# Heavy- and light-chain mutations on an antibody Fv against a ProQ/FINO family protein

The binder covers a patch of the target built mostly from helices, with short loops along one edge. Its centre is greasy, made of small alanines and larger nonpolar side chains, while charged and polar residues line the rim. The target is a ProQ/FINO family protein from *Bradyrhizobium*, and the shown sequence may be one domain of it. The binder is an antibody Fv, a heavy-chain and a light-chain variable domain. Structures and binding outcomes alike are computed from predicted models, not measured.

Target sequence: MAGNILPTLRERWPEVFCSPPRPLAIGIITQLHGELYPREHAPNWEFSAHGRALASALAIWCSQREYFEACVTPRAPRYSLNGEACGEVTEHQAAFARASLARLDGLRPPT

Starting binder sequence: VH: QVQLKESGPGILQPSQTLSLTCSFSGFLDLYLGLPPSWIRQPSGKGLEWLAHISLDDEKYYNPSLKSRLKISKDTSNNQVFLKITSVDTADTATYYCVQLYFDYWGQGTSVTVSS VL: DIVLTQSPGSLAVSLGQRATISCRASESLYEYDDNFLHWYQQKPGQPPKLLIYRASDRASGIPDRFSGSGSRTDFTLTINPVEADDVATYYCQQNLGYRFTFGAGTKLEIK

Predicted structure:
Amino acid sequence: MAGNILPTLRERWPEVFCSPPRPLAIGIITQLHGELYPREHAPNWEFSAHGRALASALAIWCSQREYFEACVTPRAPRYSLNGEACGEVTEHQAAFARASLARLDGLRPPT
Amino acid sequence: QVQLKESGPGILQPSQTLSLTCSFSGFLDLYLGLPPSWIRQPSGKGLEWLAHISLDDEKYYNPSLKSRLKISKDTSNNQVFLKITSVDTADTATYYCVQLYFDYWGQGTSVTVSS
Amino acid sequence: DIVLTQSPGSLAVSLGQRATISCRASESLYEYDDNFLHWYQQKPGQPPKLLIYRASDRASGIPDRFSGSGSRTDFTLTINPVEADDVATYYCQQNLGYRFTFGAGTKLEIK
């Protein structure tokens, strides 16, 4: 059982899993898997216990208010595990972040 | 929070190309490298997996249909596309866009191939 | 490809009784310390819903009267006790390798 690995992610990559959060690079789960489980080469690793634990940790991290706040601006840079800018937040993604913040504040999304 | 919505032509004729679009809202699908999949179900029959695409653009197809299937994605618009060429009546089904990693299914889009 | 054979094709069970559904795979689904076999419930007019993943783990929100067991090639879904809301078709699904397949389904009815 991979368990809760979010503390491990924060310890190993503190400039990426930082406070306040920064937008994460698309595909970061694959980078994390390669770093944490370098001998696990299966094409279906996402469905393994390790893959599901990574997805769960990222879902928790990316569901924080502060993470949505980091993602509200279109073209905000995304960051890979080495701290380098890698991609950017799109307009659709920024709109989702703004809607998510409104929902957390108890506001109804605009129709 | 995560929503998947399929859209398609509803009705088309044999030999045409079926084009399907899956639109989603939410960060948990393409951002994390979680592969979307297409699955279909003829009325009153079982589920048939069709294709999926990974974040790094690796494409996987049901081998019995592989020559007719094309999957692609547009990450900036949160969309995944599936084309099925040379359709016939056996392609009549409900088509689902599915994020199996988080167990999210769209409501499905009904496609009828009629002569 | 990996063939999943479900049995029975249909069954009728009295309220409060136990229902047992079998899924047999043509090849072992055990790899990377996991069984890549999952169970779905589909009610009429609805998309399928995940019940059990990795042979025995309940999905979020699934009551403990649903349980999965088995390994490698022989898997069982047990519903105990059966309730009226359980009228549905149940599918097993494997995702070992790239080419996912489903069983033909088992239709559960109340006697």
């Amino acid at each position: 059982m991979a368990g809760n690995i979010l503390p491990t992610l924060r310890e190993r990559w503190p400039e990426v899993f930082c406070s306040p959060p920064r937008p994460l690079a698309i595909g970061i789960i694959t980078q994390l898997h390669g770093e944490l489980y370098p001998r696990e080469h299966a094409p279906n690793w996402e469905f393994s216990a390790h893959g599901r634990a990574l997805a769960s940790a990222l879902a928790i991290w990316c569901s924080q208010r502060e993470y949505f706040e980091a993602c509200v601006t279109p073209r905000a840079p995304r960051y890979s595990l080495n701290g380098e800018a890698c991609g950017e937040v799109t307009e659709h993604q920024a709109a989702f972040a703004r809607a998510s913040l409104a929902r957390l504040d108890g506001l109804r999304p605009p129709t | 929070q995560v929503q998947l919505k399929e859209s398609g032509p509803g009705i088309l004729q044999p030999s045409q190309t079926l084009s399907l679009t899956c639109s989603f809202s939410g960060f948990l699908d393409l951002y994390l490298g979680l592969p979307p999949s297409w699955i279909r179900q003829p009325s009153g029959k079982g589920l048939e997996w069709l294709a999926h695409i990974s974040l790094d653009d690796e494409k996987y197809y049901n081998p019995s249909l592989k020559s007719r299937l094309k999957i692609s994605k547009d990450t900036s618009n949160n969309q995944v596309f599936l084309k099925i060429t040379s359709v016939d009546t056996a392609d009549t089904a409900t088509y689902y866009c599915v994020q199996l990693y988080f167990d999210y299914w769209g409501q499905g889009t009904s496609v009828t191939v009629s002569s | 490809d990996i063939v999943l054979t479900q049995s029975p094709g249909s069954l009728a069970v009295s309220l409060g009784q136990r229902a047992t559904i079998s899924c047999r795979a043509s090849e072992s689904l055990y790899e990377y310390d996991d069984n890549f076999l999952h169970w779905y419930q589909q009610k009429p007019g609805q998309p399928p819903k995940l019940l059990i993943y990795r042979a025995s783990d309940r999905a979020s929100g699934i009551p403990d009267r649903f349980s999965g067991s088995g390994s490698r090639t022989d898997f069982t879904l047990t519903i105990n006790p059966v309730e009226a809301d359980d009228v549905a078709t149940y599918y097993c699904q494997q995702n070992l390798g790239y080419r996912f397949t489903f069983g033909a389904g088992t239709k559960l009815e109340i006697k």

Residues are numbered sequentially along each chain. In the starting model, the first heavy-chain loop (CDR-H1) reaches target Leu58, Ala59 and Gln93. The third (CDR-H3) places heavy-chain Tyr101 and Phe102 around target Ala55. The light chain covers the loop from target Arg39 to Asn44, together with target Phe47, Ala49 and Arg52. Each candidate below is compared with the current lead, at first this starting design.

## Heavy-chain p.Tyr31Ser/p.Phe102Trp with light-chain p.Tyr98Leu

Following heavy-chain p.Tyr31Ser/p.Phe102Trp and light-chain p.Tyr98Leu, this candidate is predicted to bind the target about as strongly as before, so the current lead stands. In CDR-H1, Tyr31 packs against target Gln93, whereas Ser31 only skirts its neighbours. In CDR-H3, Phe102 covers target Ala55 and Ala59, but Trp102 lies loosely near target Arg52. Light-chain Leu98, in CDR-L3, still packs against target Pro43, plausibly because both are nonpolar. The contacts do not explain why the other losses cost so little.

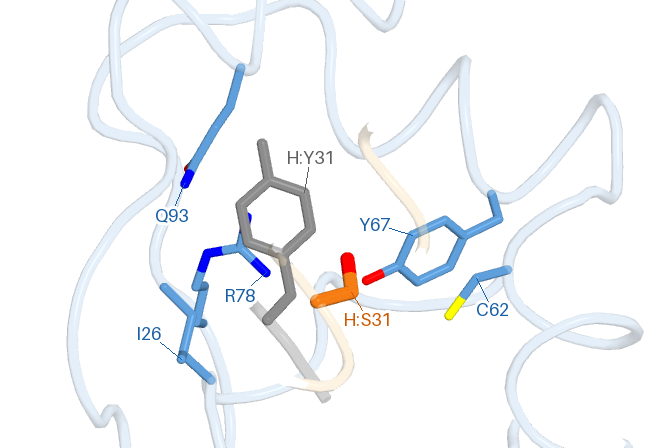
Heavy-chain p.Tyr31Ser, with the old side chain in gray, the new one in orange and target residues, including Gln93 and Ile26, in blue. The close-ups each come from a single predicted structure, whose polar contacts are dashed; the description keeps to bonds found in a majority of the models.

## Heavy-chain p.Tyr31Leu/p.Leu32Pro

Introduced into the current lead, heavy-chain p.Tyr31Leu/p.Leu32Pro gives a predicted affinity that is roughly conserved, and neither mutation is carried forward. Both sit in CDR-H1. Leu31 gives up target Gln93 for target Leu58 and Ala59, while Pro32 keeps Leu58 and adds Ile26 and Ile28. The binder shifts, and heavy-chain Leu30 gains target Phe68, Cys71 and Phe96. One nonpolar set of contacts replaces another, which may be why the prediction hardly moves.

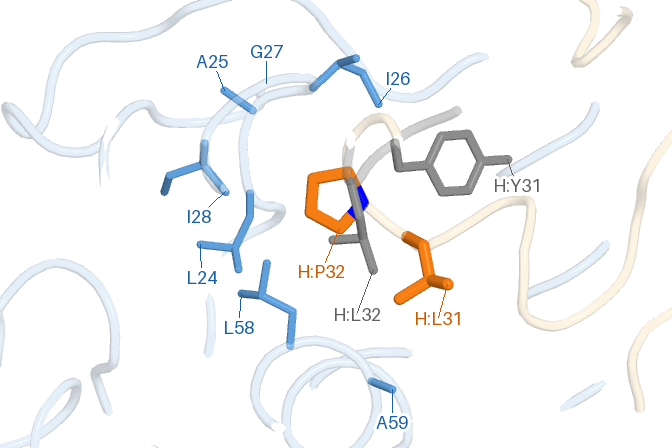
Heavy-chain p.Tyr31Leu and p.Leu32Pro beside target Ile26, Ile28, Leu58 and Ala59.

## Heavy-chain p.Tyr31Ser/p.Leu34Arg/p.Pro35Asp

In this model, heavy-chain p.Tyr31Ser/p.Leu34Arg/p.Pro35Asp appears to leave the candidate about as good at binding the target as the current lead, which is retained. All three lie in CDR-H1. Ser31 now packs against target Ile26 instead of Gln93. Leu34 sits loosely near target Ala55, and Arg34 just as loosely near Ala59; neither Pro35 nor Asp35 holds a steady contact. The new charges probably matter little because these positions are scarcely engaged, although the binder does shift.

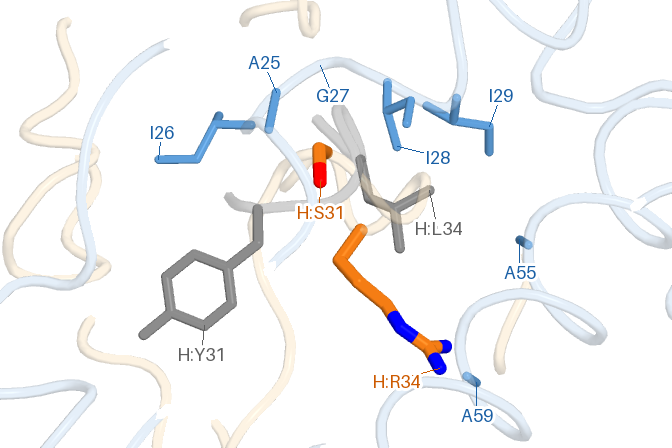
Heavy-chain p.Tyr31Ser and p.Leu34Arg near target Ile26, Ala55 and Ala59.

## Heavy-chain p.Gly26Asp/p.Phe27Gly/p.Leu55Phe

Shown here is a candidate carrying heavy-chain p.Gly26Asp/p.Phe27Gly/p.Leu55Phe, which is predicted to match the current lead closely and does not replace it. At the start of CDR-H1, Asp26 packs against target Phe96, which Gly26 only approaches, while position 27 stays loosely near that ring in either form. In CDR-H2, Phe55 keeps Leu55's contact with target Ile26 and adds Gly27. Phenylalanine is also nonpolar, so it plausibly suits the same spot. The whole binder shifts.

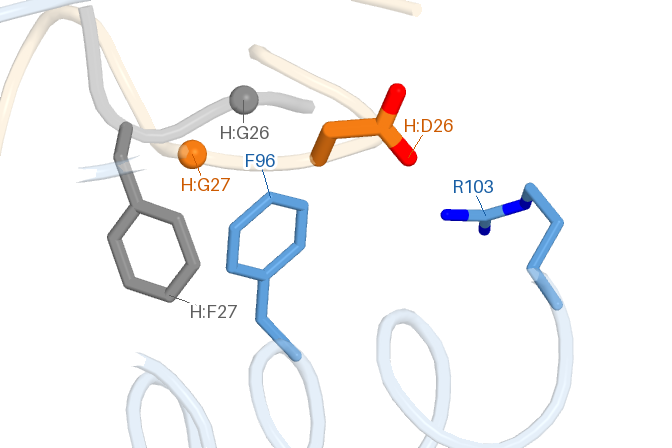
Heavy-chain p.Gly26Asp and p.Phe27Gly near target Phe96 and Arg103, with the old binder laid onto the new pose.

## Light-chain p.Asn95Val/p.Leu96Tyr

As a result of light-chain p.Asn95Val/p.Leu96Tyr, predicted affinity increases, and both mutations are carried forward into a new lead. Both sit in CDR-L3. Asn95 hydrogen-bonds through its backbone to target Asn44 and packs against target Phe47; Val95 keeps only the Phe47 contact. Tyr96, like Leu96, lies loosely near Asn44. The binder shifts, bringing heavy-chain Tyr31 onto target Leu58 and light-chain Tyr98 into a hydrogen bond with target Glu46. This added polar contact may contribute, but the two mutations cannot be credited separately.

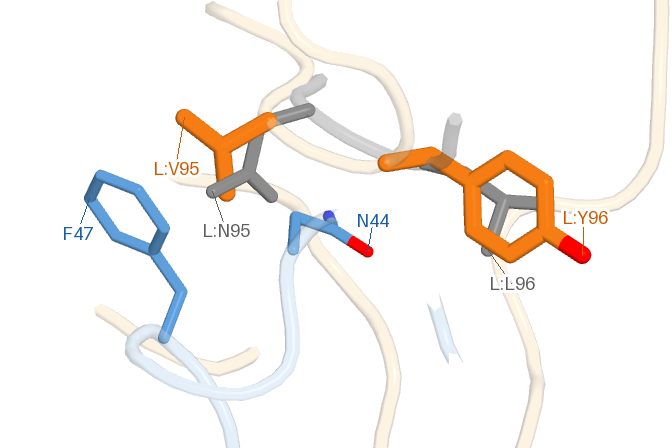
Light-chain p.Asn95Val and p.Leu96Tyr beside target Asn44 and Phe47.

## Heavy-chain p.Gly26Asn with light-chain p.Phe36Asp/p.Tyr53Phe

The model says heavy-chain p.Gly26Asn with light-chain p.Phe36Asp/p.Tyr53Phe weakens the interface with the target, so the current lead stays. In CDR-L1, Phe36 packs against target Asn44, Phe47 and Ser48, while Asp36 merely approaches Ser48 and Ala49. Framework residue Tyr53 covers target Arg52, and Phe53 has no steady contact. Heavy-chain position 26 stays loosely near target Phe96. A charged side chain is probably a poor substitute for an aromatic one beside Phe47, though the three mutations are not separated.

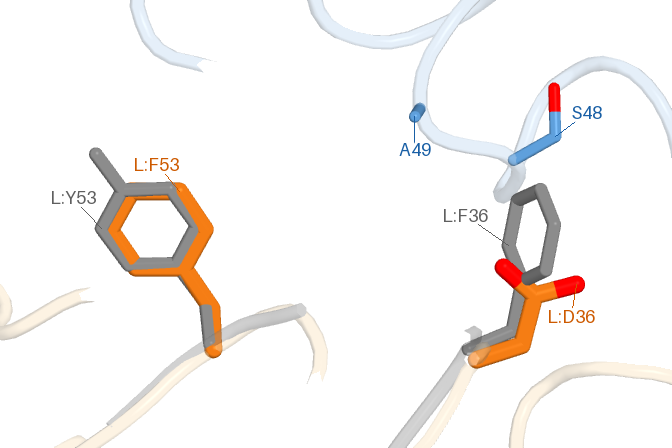
Light-chain p.Phe36Asp and p.Tyr53Phe near target Ser48 and Ala49, with the old binder laid onto the new pose.

## Light-chain p.Tyr96His/p.Tyr98Leu

Following light-chain p.Tyr96His/p.Tyr98Leu, this candidate is predicted to bind the target more weakly, and the lead is unchanged. In CDR-L3, His96 gains a backbone hydrogen bond to target Asn44. Tyr98 packs against target Pro43 and Glu46 and hydrogen-bonds to Glu46 and to the backbone of Pro43; Leu98 keeps only the packing on Pro43. Leucine's side chain cannot form hydrogen bonds, a likely part of the loss. In the starting design, where Tyr98 only packs against Pro43, the same change came with little predicted effect.

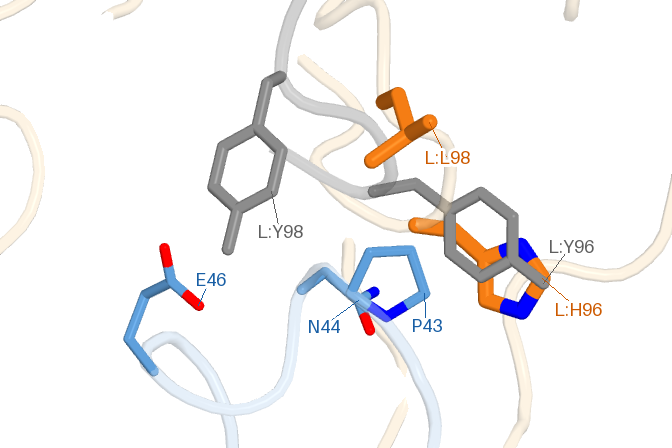
Light-chain p.Tyr96His and p.Tyr98Leu beside target Pro43, Asn44 and Glu46.

## Heavy-chain p.Phe102Val with light-chain p.Tyr96Thr

Introduced into the current lead, heavy-chain p.Phe102Val and light-chain p.Tyr96Thr give a predicted affinity that is compromised, and neither is kept. In CDR-H3, Phe102 packs against target Ala55, whereas Val102 lies only loosely near it, plausibly because valine is smaller. Thr96 stays as loosely near target Asn44 as Tyr96 does. Heavy-chain Tyr101 also loses its hydrogen bond to the backbone of target Gly51. The separate costs remain unresolved.

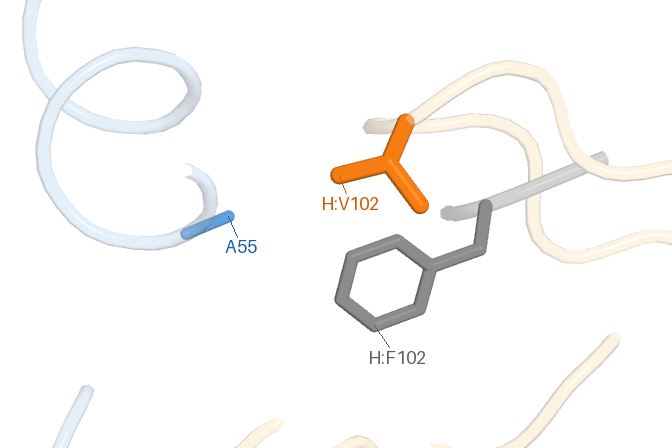
Heavy-chain p.Phe102Val beside target Ala55.

## Heavy-chain p.Leu32Trp/p.Tyr101Lys

In this model, heavy-chain p.Leu32Trp/p.Tyr101Lys appears to leave the candidate neither clearly better nor clearly worse at binding the target, and the lead stands. In CDR-H1, Trp32 packs against target Ile26, which Leu32 only approaches. In CDR-H3, Lys101 retains Tyr101's hydrogen bonds to the backbones of target Glu46 and Gly51, but exchanges packing on Phe47 and Ala55 for Arg52. Lysine's positive charge is compatible with nearby Glu46, which may help offset the lost packing.

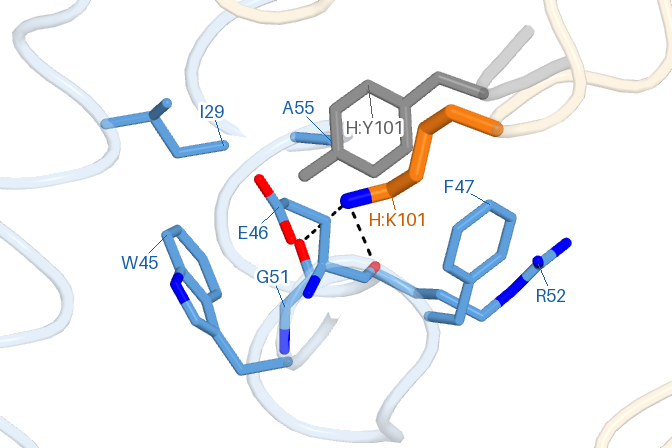
Heavy-chain p.Tyr101Lys among target Glu46, Phe47, Gly51, Arg52 and Ala55.

## Heavy-chain p.Tyr31Leu with light-chain p.Phe36Leu/p.Arg54Trp

Shown here is a candidate carrying heavy-chain p.Tyr31Leu and light-chain p.Phe36Leu/p.Arg54Trp, which is predicted to underperform the current lead; none is carried forward. Tyr31 packs against target Leu58 and hydrogen-bonds to the backbone of Ala59, but Leu31 only approaches Ile26. Leu36 loses the steady contacts of Phe36 with target Asn44, Phe47 and Ser48. In CDR-L2, Trp54 extends Arg54's contact with target Ala49 to Ala2, Ser48 and Arg52. This broader packing evidently does not offset the rest of the change in the prediction.

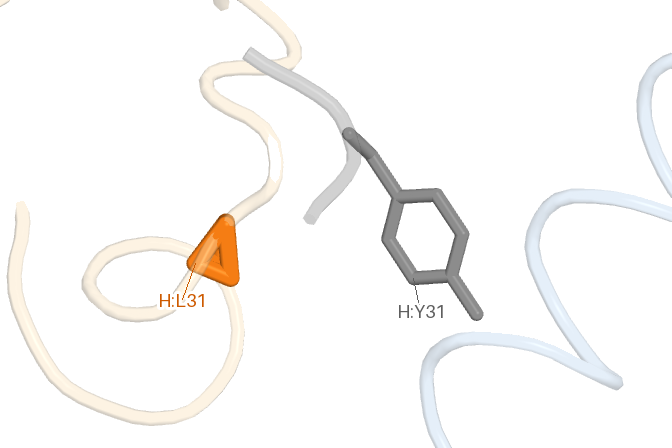
Heavy-chain p.Tyr31Leu, with the old binder laid onto the new pose and no target residue close enough to be drawn.

## Heavy-chain p.Tyr101Arg with light-chain p.Tyr32Lys/p.Phe36Ile

As a result of heavy-chain p.Tyr101Arg and light-chain p.Tyr32Lys/p.Phe36Ile, predicted affinity decreases greatly, and the lead is retained. Tyr101 is a central CDR-H3 contact, bonded to the backbones of target Glu46 and Gly51. In CDR-L1, Tyr32 hydrogen-bonds to the backbones of target Arg39 and His41, and Phe36 packs against Phe47. For the new residues, the model settles on no reliable placement against the target. The individual causes therefore cannot be read from contacts.

## Heavy-chain p.Asp29Asn with light-chain p.Phe36Leu/p.Gly97Glu

The model says heavy-chain p.Asp29Asn with light-chain p.Phe36Leu/p.Gly97Glu weakens the interface with the target, leaving the lead in place. In CDR-H1, Asp29 lies loosely near target Ile26, Arg78 and Gln93; Asn29 has no steady contact. Leu36 keeps target Ser48 but loses Asn44 and Phe47, perhaps because it lacks phenylalanine's aromatic ring. In CDR-L3, Glu97 gains a backbone hydrogen bond to Asn44. The mutations' separate effects are unknown.

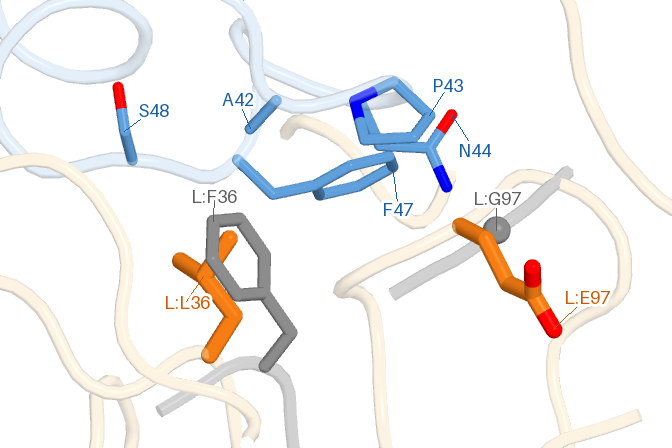
Light-chain p.Phe36Leu and p.Gly97Glu near target Asn44, Phe47 and Ser48.

## Heavy-chain p.Leu30Phe/p.Leu100Ser/p.Tyr101Pro

Following heavy-chain p.Leu30Phe/p.Leu100Ser/p.Tyr101Pro, this candidate is predicted to bind the target more strongly, and all three mutations enter the new lead. In CDR-H1, Phe30 makes no steady contact. In CDR-H3, Ser100 loosens Leu100's packing on target Phe47, while Pro101 gives up Tyr101's hydrogen bonds and packs against Phe47 and Arg52. Nearby, heavy-chain Phe102 gains Phe47, and heavy-chain Asp103 forms a salt bridge with target Arg52. That pairing of opposite charges may help, but no single mutation can be credited.

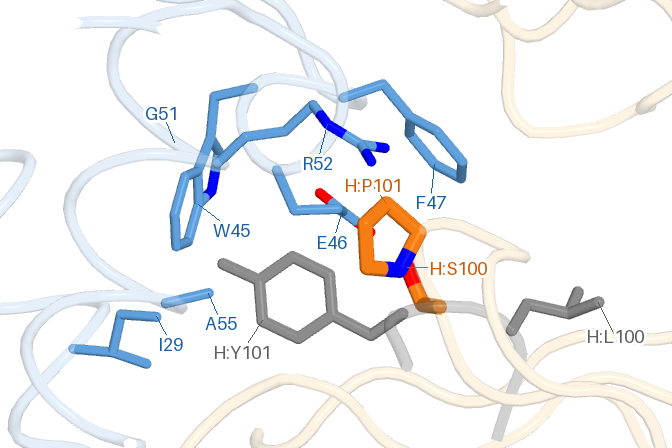
Heavy-chain p.Leu100Ser and p.Tyr101Pro among target Glu46, Phe47, Arg52 and Ala55.

## Heavy-chain p.Asp29Ile/p.Phe102Gly

Introduced into the current lead, heavy-chain p.Asp29Ile/p.Phe102Gly gives a predicted affinity that is compromised, so both are set aside. In this lead, Asp29 hydrogen-bonds to target Tyr67 and forms a salt bridge with target Arg78; Ile29 holds neither. Phe102 packs against target Phe47, and Gly102 has no steady contact. Uncharged isoleucine cannot pair with Arg78, and glycine has no side chain to cover Phe47. Either loss could contribute.

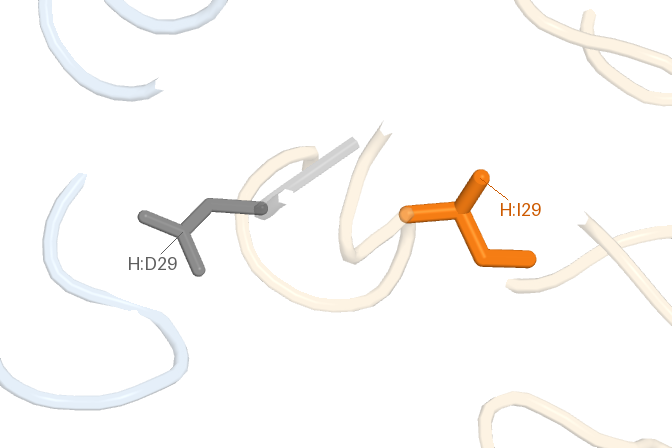
Heavy-chain p.Asp29Ile, with the old binder laid onto the new pose and no target residue close enough to be drawn.

## Heavy-chain p.Asp29Leu/p.Tyr31Pro/p.Leu32Phe

In this model, heavy-chain p.Asp29Leu/p.Tyr31Pro/p.Leu32Phe appears to leave the candidate worse at binding the target, and the lead remains. Leu29 loses Asp29's contacts with target Tyr67 and Arg78. Pro31 gains packing on target Leu24 and Cys62 and a backbone hydrogen bond with Gly27. Phe32 moves from target Ile26 to Ile29 and Leu58. Losing the charge at position 29 is a plausible cost that the new contacts do not repay, though the mutations come together.

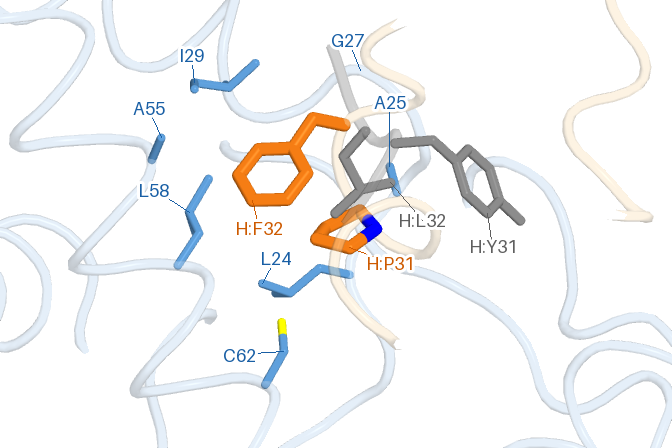
Heavy-chain p.Tyr31Pro and p.Leu32Phe beside target Leu24, Gly27, Ile29, Leu58 and Cys62.

## Heavy-chain p.Phe27Ser with light-chain p.Tyr53Asn/p.Arg54Thr

Shown here is a candidate carrying heavy-chain p.Phe27Ser and light-chain p.Tyr53Asn/p.Arg54Thr, which is predicted to underperform the current lead; none is retained. Phe27 packs against target Ala59, while Ser27 lies loosely near Ser63 and Phe96. Asn53 still covers target Arg52, but Thr54 loses Arg54's packing on Ala49. Serine and threonine are smaller than the residues they replace, which may explain the thinner contact. Their shares of the loss are not separated.

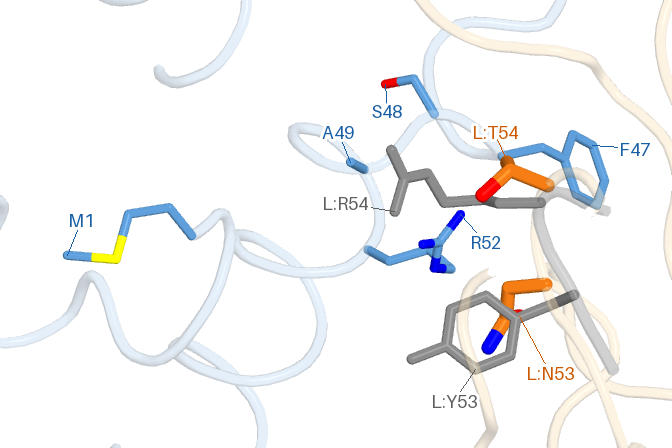
Light-chain p.Tyr53Asn and p.Arg54Thr near target Phe47, Ala49 and Arg52.

## Heavy-chain p.Tyr31Glu/p.Gly33Ser/p.Leu55Ser

As a result of heavy-chain p.Tyr31Glu/p.Gly33Ser/p.Leu55Ser, predicted affinity increases, and all three mutations are carried into the lead. Neither Tyr31 nor Glu31 makes a steady contact. In CDR-H1, Ser33 hydrogen-bonds to the backbone of target Ile26, where Gly33 only comes near Ile29. In CDR-H2, Ser55 trades Leu55's packing on Ile26 and Gly27 for packing and a hydrogen bond with target Trp45. The serines' polar side chains make these bonds possible, a plausible but unisolated source of the gain.

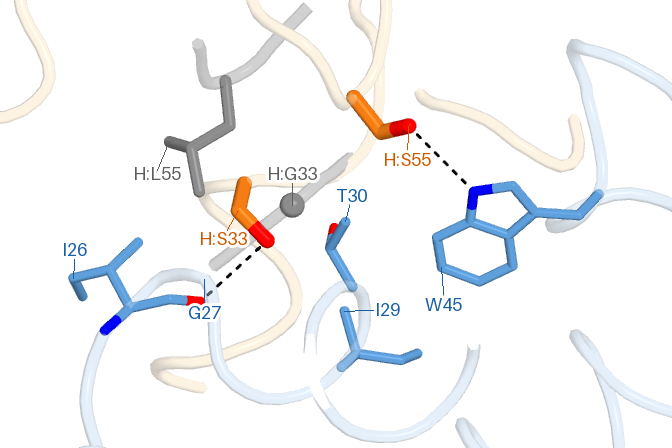
Heavy-chain p.Gly33Ser and p.Leu55Ser beside target Ile26, Gly27 and Trp45, with the old binder laid onto the new pose.

## The final design

This last lead is the overall best, and its predicted binding is far stronger than that of the starting design. It combines light-chain p.Asn95Val/p.Leu96Tyr with heavy-chain p.Leu30Phe/p.Tyr31Glu/p.Gly33Ser/p.Leu55Ser/p.Leu100Ser/p.Tyr101Pro.

Final binder sequence: VH: QVQLKESGPGILQPSQTLSLTCSFSGFLDFELSLPPSWIRQPSGKGLEWLAHISSDDEKYYNPSLKSRLKISKDTSNNQVFLKITSVDTADTATYYCVQSPFDYWGQGTSVTVSS VL: DIVLTQSPGSLAVSLGQRATISCRASESLYEYDDNFLHWYQQKPGQPPKLLIYRASDRASGIPDRFSGSGSRTDFTLTINPVEADDVATYYCQQVYGYRFTFGAGTKLEIK

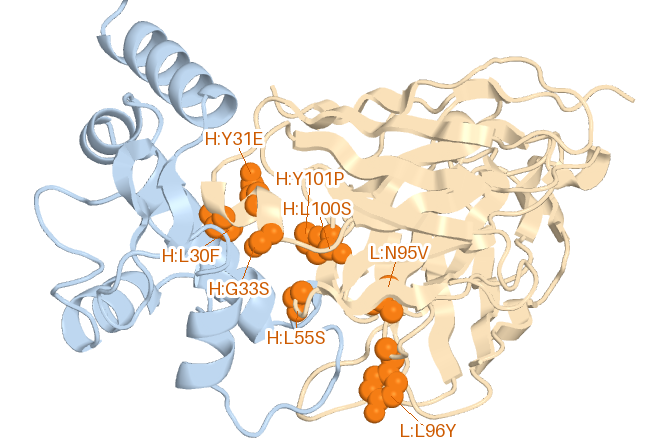
The whole final complex, with the target in pale blue, the binder in pale orange and the side chains that differ from the start as orange spheres.

## What this target wants from a binder

The predictions favor a negative charge at heavy-chain position 29, where Asp29 meets target Tyr67 and Arg78. Asparagine, isoleucine and leucine there all appear in weaker candidates, always with other mutations. Heavy-chain Asp103 offers a similar pairing with target Arg52, though it is never varied.

Around target Phe47 and Ala55, aromatic side chains look most useful. At light-chain position 36, aspartate, leucine and isoleucine all accompany losses, so phenylalanine is the safer choice. At heavy-chain position 102, tryptophan is tolerated, while valine and glycine appear in weaker candidates. Light-chain Val95 also suits Phe47, and Tyr96 beside it is favored over histidine or threonine, again with doubt because of accompanying changes.

Small polar residues at heavy-chain positions 33 and 55 fit where they can reach the backbone of target Ile26 and the side chain of Trp45. Position 55 also tolerates phenylalanine in the starting design. Light-chain Tyr98 is worth keeping when it can hydrogen-bond to target Glu46, but matters less when it only packs against Pro43.

Other positions resist simple rules. Heavy-chain position 31 accepts several residues, and its outcomes follow no clear chemical trend. At position 101, proline joins a gain, lysine is tolerated and arginine appears in a severe loss, so positive charge alone is not the explanation. The predictions advise against giving up the Asp29 charge or the Phe36 ring, and suggest caution in replacing light-chain Tyr53 or Arg54.